A helix rich in alanine is an awkward thing to recognize. Its methyl groups offer little to grip, while the charged side chains beside them are flexible and costly to strip of water. The site considered here, on a SnoaL-like protein from Camelimonas, lies mainly along such a helix, and the binder is a nanobody.

Target sequence: MGEVDQAAIAADFIRRWRAWAATHDPAGAAAMFADNPTLMSPVFHGPKQSKDYAVAVVCHALAVFENFRYVSEWSSDDGVILGFEANVGPHQLRGVDRFRLDDQGRVTELEVMIRPLNALAEVGERMKARFAASAA

Starting nanobody: QVQLVESGGGLVQAGGSLRLSCTASGRTLDKYILAWFRQAPGKEREFLATVTWATGYTYYMDSVKGRFTISRDKGKNTVYLQMDSLKPEDTAVYYCTAFDFDEMKYDYWGQGTQVTVSS

Co-folded model of the target and the binder:
Amino acid sequence: MGEVDQAAIAADFIRRWRAWAATHDPAGAAAMFADNPTLMSPVFHGPKQSKDYAVAVVCHALAVFENFRYVSEWSSDDGVILGFEANVGPHQLRGVDRFRLDDQGRVTELEVMIRPLNALAEVGERMKARFAASAA
Amino acid sequence: QVQLVESGGGLVQAGGSLRLSCTASGRTLDKYILAWFRQAPGKEREFLATVTWATGYTYYMDSVKGRFTISRDKGKNTVYLQMDSLKPEDTAVYYCTAFDFDEMKYDYWGQGTQVTVSS
Repeated sequence: MGEVDQAAIAADFIRRWRAWAATHDPAGAAAMFADNPTLMSPVFHGPKQSKDYAVAVVCHALAVFENFRYVSEWSSDDGVILGFEANVGPHQLRGVDRFRLDDQGRVTELEVMIRPLNALAEVGERMKARFAASAA
Repeated sequence: QVQLVESGGGLVQAGGSLRLSCTASGRTLDKYILAWFRQAPGKEREFLATVTWATGYTYYMDSVKGRFTISRDKGKNTVYLQMDSLKPEDTAVYYCTAFDFDEMKYDYWGQGTQVTVSS
């Protein structure tokens, strides 16, 4: 049996994820995740194992971030890290998305880390408000 | 458990102002966002604005931004909705509610207060 080509899986995932994120269109977010992914938010208590939650978080985050762009990438047998920059109101921020993937290149874990503290706090407030508004 | 009681509704002419209050009793609100909704006859309930209880951070829907101001007074356990430049379209029952971040749902609702804006 052939060996799973993890480098090819990672490269294809990065291409698909970047394309999806760059559109600012939350459509298709669900297709990027496995059936029961774990999300580790920089804002909300977690981890939480739920596809609906993971999709909601990434879609709300795309709406909260301004001038969002991925600026770096790393990959290994263990997964993918994508570094990003954005603004939130008056604050400039940087963060990383750490992914683990299944053999089909779908996300099984997503961990998000953001700095600096003042920007993360503003992201947190806007994310909370968006969840409250959407739960109506 | 938390009880929420709205007050301050009434009849007002177009262009006028009203301030709604929502007083909470029971346990601490530190983990909640407080929100105002309204429902006009024959229409779906409409989200208007939130304030994060702990921080005072506010968020508004575009339809009311610039005319409505949400605020809270932690000392009085009260959330306010200052409504200015009222229009007949603002006629509705206004509701106060609390959103629980851990459960991602609204846990408690007030009874509502009627606001009527005459033309």

All structures and binding outcomes below are computed, with no experiment behind them. Numbering runs sequentially along each chain rather than following an antibody scheme. Mutations are always in the nanobody, and each design is built on and compared with the best so far, called the baseline.

## Design 1

I33K and F99G replace two hydrophobic side chains. In CDR1, Ile33 touches target Lys128 and Ala132; in CDR3, Phe99 covers target Phe131, Ala132 and Ala135. Under these mutations, predicted affinity drops sharply, and no reliable complex emerges. Removing a ring while adding charge beside a nonpolar patch probably undermines its burial.

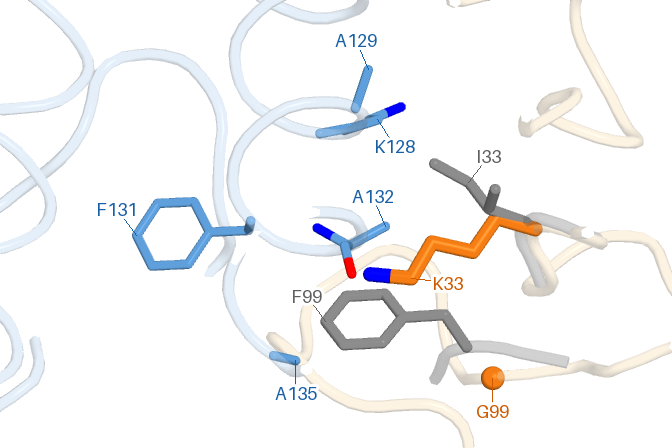
F99G and I33K are laid onto the baseline pose near Lys128, Phe131 and Ala132, with old side chains gray, new ones orange and target residues blue. The close-ups each come from a single predicted structure, whose polar contacts are dashed; some don't hold up in repeat predictions, and the text doesn't count them.

## Design 2

I33T makes position 33 smaller and more polar, while M104L replaces a CDR3 methionine resting on target Phe44 and Phe131. Predicted binding holds about steady, and the baseline stays. Thr33 only grazes target Ala132, and Leu104 meets target Tyr53 and Phe131. Both changes may be neutral, or they may cancel.

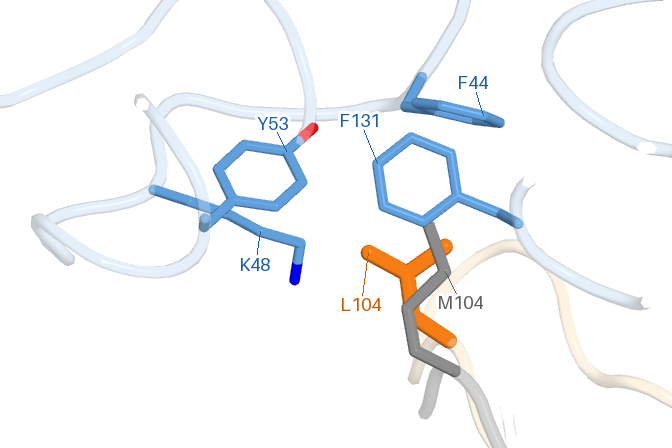
M104L is shown with target Phe44, Tyr53 and Phe131.

## Design 3

T55G removes a CDR2 side chain at a position hydrogen-bonded to target Glu125, and F99Q substitutes an amide for the ring on target Phe131. With these introduced, modelled affinity falls steeply. The binder finds no convincing placement, perhaps because polar and nonpolar anchors are weakened together.

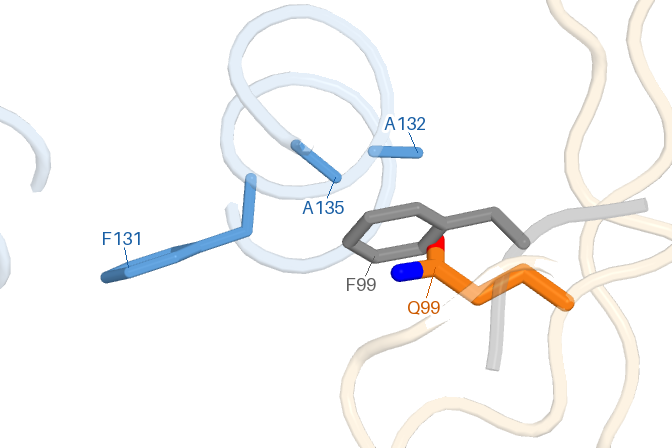
F99Q is shown with target Phe131, Ala132 and Ala135.

## Design 4

T50M, T52R, F101Q and D102E come together. Thr52 hydrogen-bonds to target Glu125 and Phe101 lies against target Lys128, whereas Thr50 just brushes target Ala129 and Ala132, and Asp102 target Lys48. The set is predicted to strongly disfavor binding. No dependable structure results, though the long Met50 and Arg52 could plausibly crowd the helix.

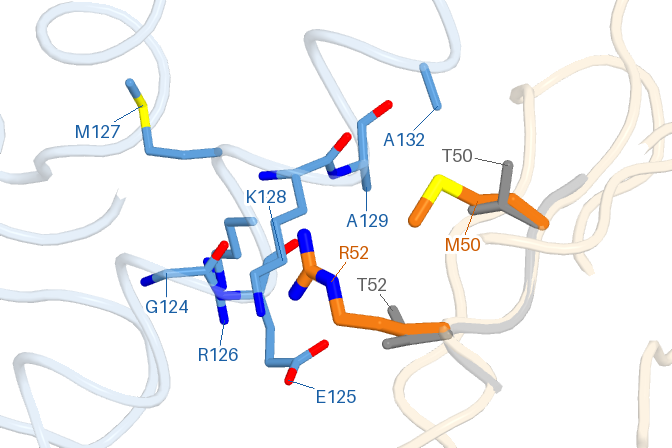
T52R and T50M are overlaid on the baseline pose beside target Glu125, Ala129 and Ala132.

## Design 5

T52D and Y57R put charges at two positions touching target Glu125, while F99L and F101Y alter the rings on target Phe131 and Lys128, respectively. Under this combination, computed affinity goes far down and the pose is uncertain. Repulsion between binder Asp52 and the glutamate may contribute, as may the smaller surface of Leu99.

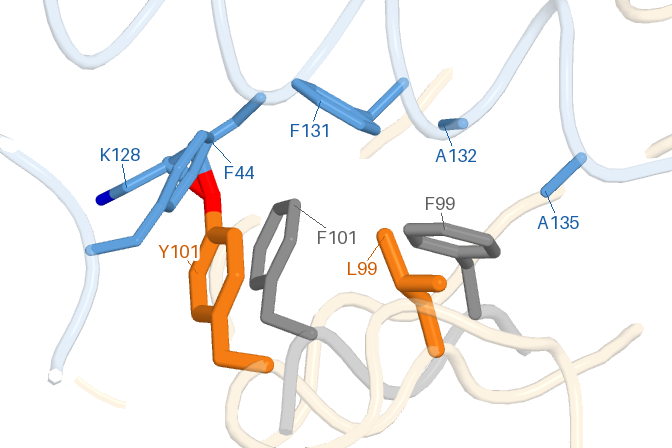
F101Y and F99L appear with target Lys128, Phe131 and Ala132.

## Design 6

F101Q replaces the ring against target Lys128, and M104L the methionine against target Phe44 and Phe131. Predicted binding improves over the baseline, and both are carried forward.

Gln101 keeps the lysine contact and adds a hydrogen bond to it. Leu104 reaches target Tyr53 as well as both phenylalanines, although binder Ile33 loses its packing against target Ala132. An amide suits lysine's charged tip, and a branched hydrocarbon suits an aromatic cluster, so either mutation could supply the gain.

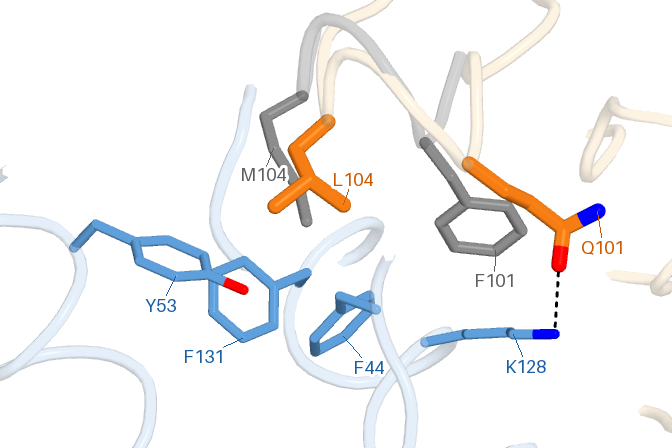
M104L and F101Q are shown with target Phe44, Tyr53, Lys128 and Phe131.

## Design 7

I33E, Y59W and F99V change residues touching target Lys128, Ala129 and Phe131, respectively. Y106A truncates a CDR3 tyrosine that hydrogen-bonds to the backbone of target Ala132 and covers that residue, Ala135 and Ala136. With all four introduced, expected affinity plunges, leaving no credible complex. Shrinking two CDR3 aromatics probably uncovers the end of the helix.

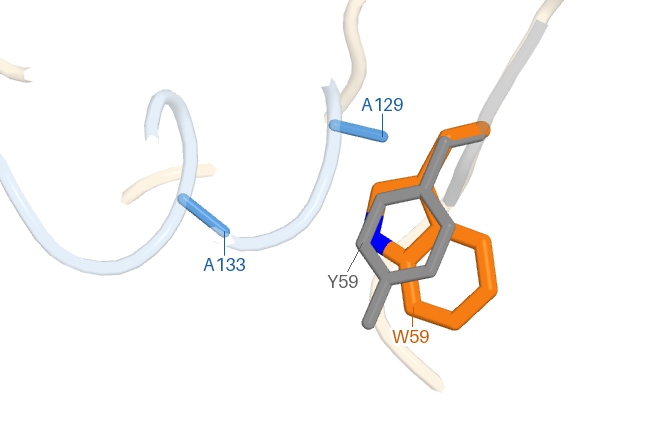
Y59W is superimposed on the baseline pose near target Ala129 and Ala133.

## Design 8

I33V and Y57F trim residues contacting target Lys128 and Glu125, while F99I and L104N change two that share target Phe131. Together they heavily disfavor binding in the prediction, which settles on no firm pose. Isoleucine lacks a flat face and asparagine is costly to bury among rings, so either could be responsible.

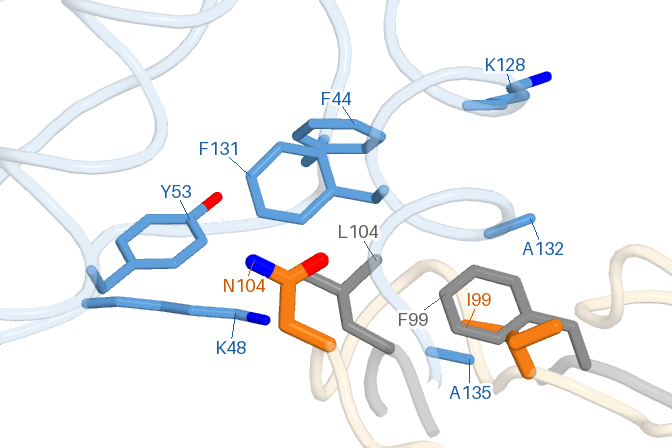
L104N and F99I appear with target Phe44, Tyr53, Phe131 and Ala135.

## Design 9

T55S, Q101V and Y106P alter the hydrogen-bond partners of target Glu125, Lys128 and Ala132; D107L changes a residue without lasting contact. Under these mutations, predicted affinity goes down.

Ser55 bonds to target Glu122 instead, Val101 touches the lysine without a hydrogen bond, and Pro106 retains only target Ala135. Binder Tyr57 and Tyr59 lose packing while Phe37, Thr50 and Thr52 gain some. This suggests a shifted binder, possibly through loss of the Tyr106 anchor.

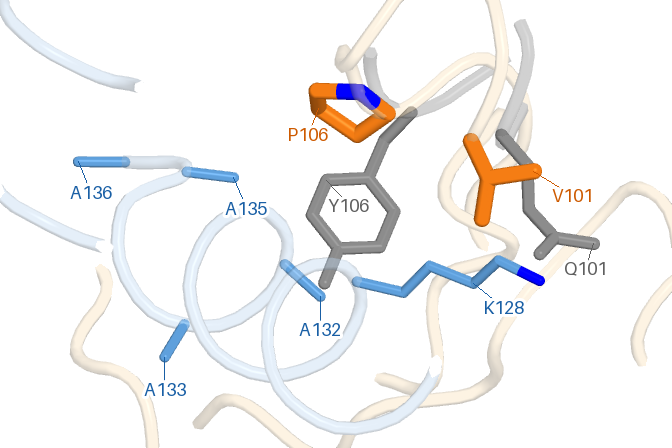
Y106P and Q101V are shown with target Lys128, Ala132 and Ala135.

## Design 10

I33T and Q101F change both residues on target Lys128, while T52S and T55S each remove a methyl beside target Glu125. Modelled binding deteriorates versus the baseline.

Both serines keep their glutamate hydrogen bonds. Thr33 merely skims target Ala132, and Phe101 touches target Phe44 and Lys128 with no hydrogen bond. Binder Leu104 and Tyr106 lose target Phe44 and Ala136, respectively. A poorer hold around the lysine is a plausible cause.

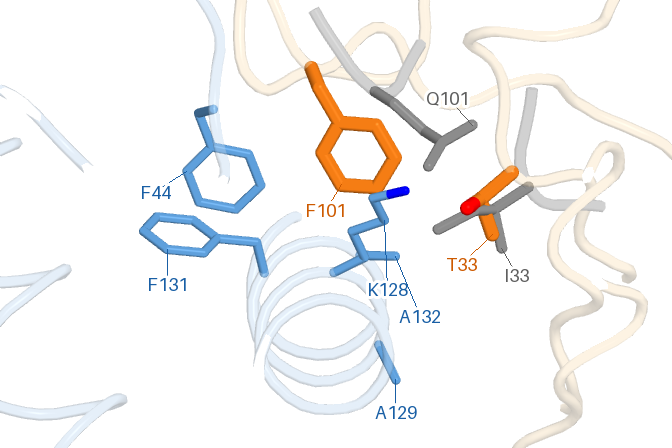
Q101F and I33T appear with target Phe44, Lys128 and Ala132.

## Design 11

T55L removes a hydroxyl beside target Glu125. Y59S, L104H and Y106S replace residues covering the target's Ala129, aromatic cluster and terminal alanines. With these introduced, computed affinity falls greatly, and no orientation is trustworthy. The changes probably mismatch both regions, offering hydrocarbon to a charge and polar groups to nonpolar surface.

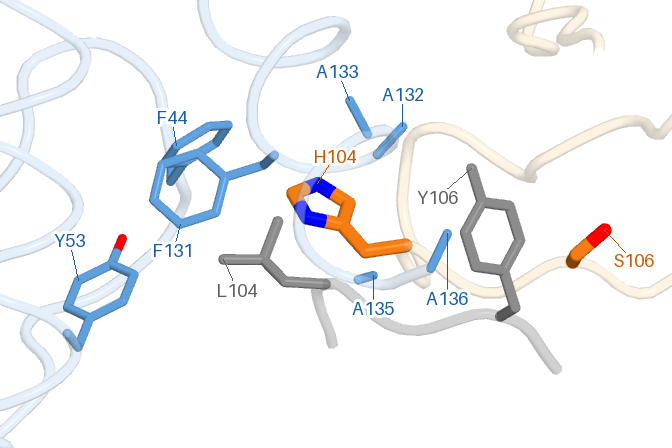
L104H and Y106S are shown with target Phe44, Tyr53, Phe131 and Ala132.

## Design 12

I33F enlarges the residue on target Lys128, T52S and T55S trim the partners of target Glu125, and D30N changes a CDR1 position with no persistent contact. The combination is predicted to favor binding and becomes the baseline.

Phe33 spans target Lys128 and Ala129, and both serines bond to the glutamate. Binder Thr50 and Tyr57 now press against that alanine, with Tyr57 also reaching target Arg126. A broader ring and smaller neighbors may seat the helix more closely, though no single mutation is isolated.

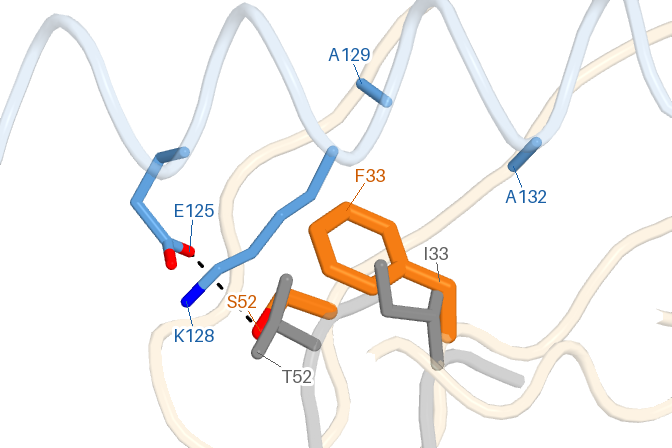
I33F and T52S appear with target Glu125, Lys128 and Ala129.

## Design 13

F33R replaces the ring on target Lys128 and Ala129, and L104M changes the leucine on target Phe44 and Phe131. Under this pair, predicted affinity drops substantially.

Met104 keeps both contacts, while Arg33 touches the alanine and forms a salt bridge with target Glu125. However, binder Ser52 and Gln101 lose their hydrogen bonds. The new ion pair apparently fails to repay what is disrupted.

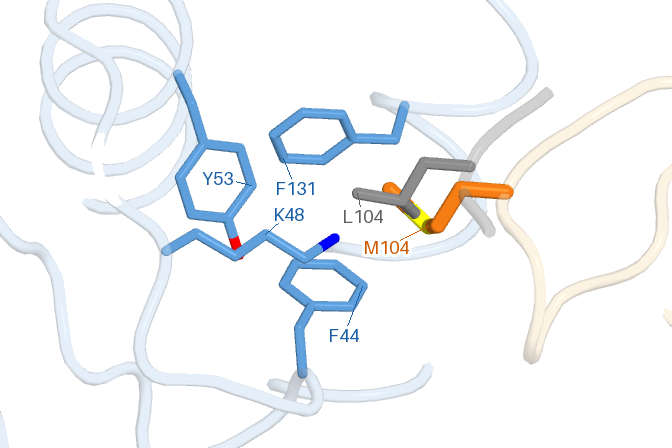
L104M is shown with target Phe44, Tyr53 and Phe131.

## Design 14

Y57N shortens a residue spanning target Glu125, Arg126 and Ala129. F99I, L104W and Y106E rework the CDR3 surface over target Phe44, Phe131 and the terminal alanines. Expected binding deteriorates severely versus the baseline, without a well-defined complex. Three rings leave the helix, and tryptophan may be too bulky for the aromatic cluster.

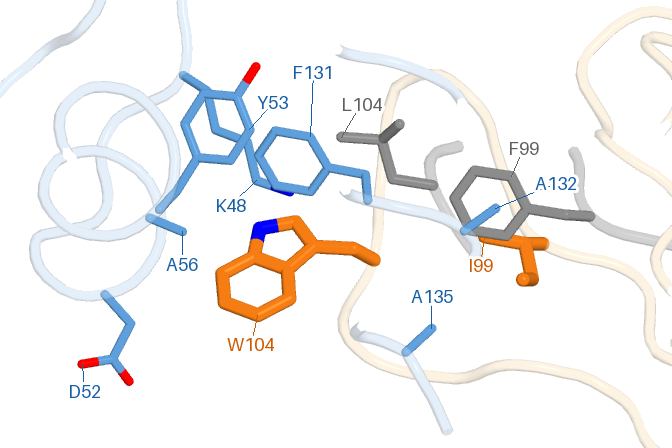
L104W and F99I appear with target Tyr53, Phe131 and Ala135.

## Design 15

L34M changes a CDR1 residue with no stable target contact, and Q101V replaces the amide bonded to target Lys128. With both introduced, predicted affinity rises, and this becomes the baseline.

Val101 still lies against the lysine, but the hydrogen bond is gone, so the contacts do not explain the gain. Valine may suit the lysine's hydrocarbon stem, or Met34 may adjust the binder internally. The loss in design 9 may therefore have come from the mutations accompanying Q101V.

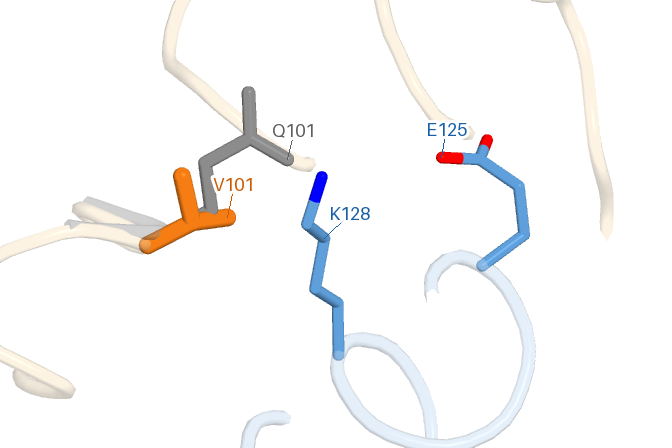
Q101V is shown with target Glu125 and Lys128.

## Design 16

F33G removes the ring on target Glu125, Lys128 and Ala129, and F99N the ring on target Phe131, Ala132 and Ala135. These interface mutations are predicted to strongly disfavor binding. No reliable pose remains, probably because successive helical turns lose their cover.

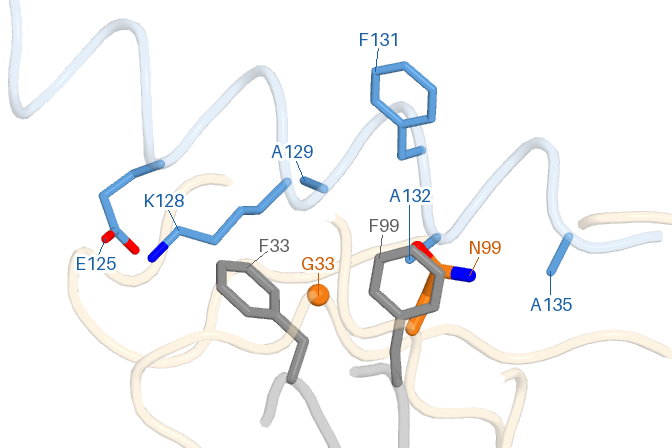
F99N and F33G appear with target Lys128, Ala129, Phe131 and Ala132.

## What the target asks of a binder

The best overall is design 15, predicted to bind far better than the start. It carries D30N, I33F, L34M, T52S, T55S, F101V and M104L.

Final nanobody: QVQLVESGGGLVQAGGSLRLSCTASGRTLNKYFMAWFRQAPGKEREFLATVSWASGYTYYMDSVKGRFTISRDKGKNTVYLQMDSLKPEDTAVYYCTAFDVDELKYDYWGQGTQVTVSS

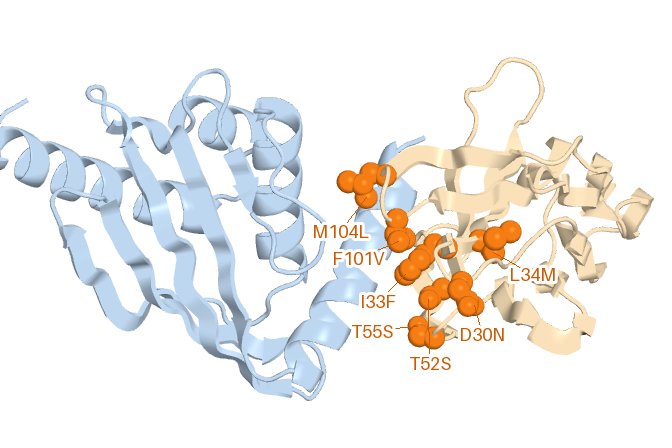
The final complex shows the target in pale blue and the binder in pale orange, with side chains differing from the start as orange spheres.

The predictions favor broad aromatic faces over the target's small alanines: binder Phe33, Tyr57 and Tyr59 around target Ala129, binder Phe99 and Tyr106 over target Ala132 and Ala135, and framework Phe47 and Phe37 on target Ala133 and Ala136. Every design replacing Phe99 or Tyr106 fares worse, although always with other mutations present.

They also favor small hydroxyl side chains at binder positions 52 and 55 for target Glu125, and a medium-sized hydrophobic residue such as leucine at 104 for the aromatic cluster. At 101, valine or glutamine can serve against target Lys128, so a hydrogen bond there appears optional.

Designs predicted to bind poorly tend to strip away these rings, put charge at binder positions 33 or 52, or make 104 polar or very large. On this helix, close and continuous packing appears to matter more than an added salt bridge.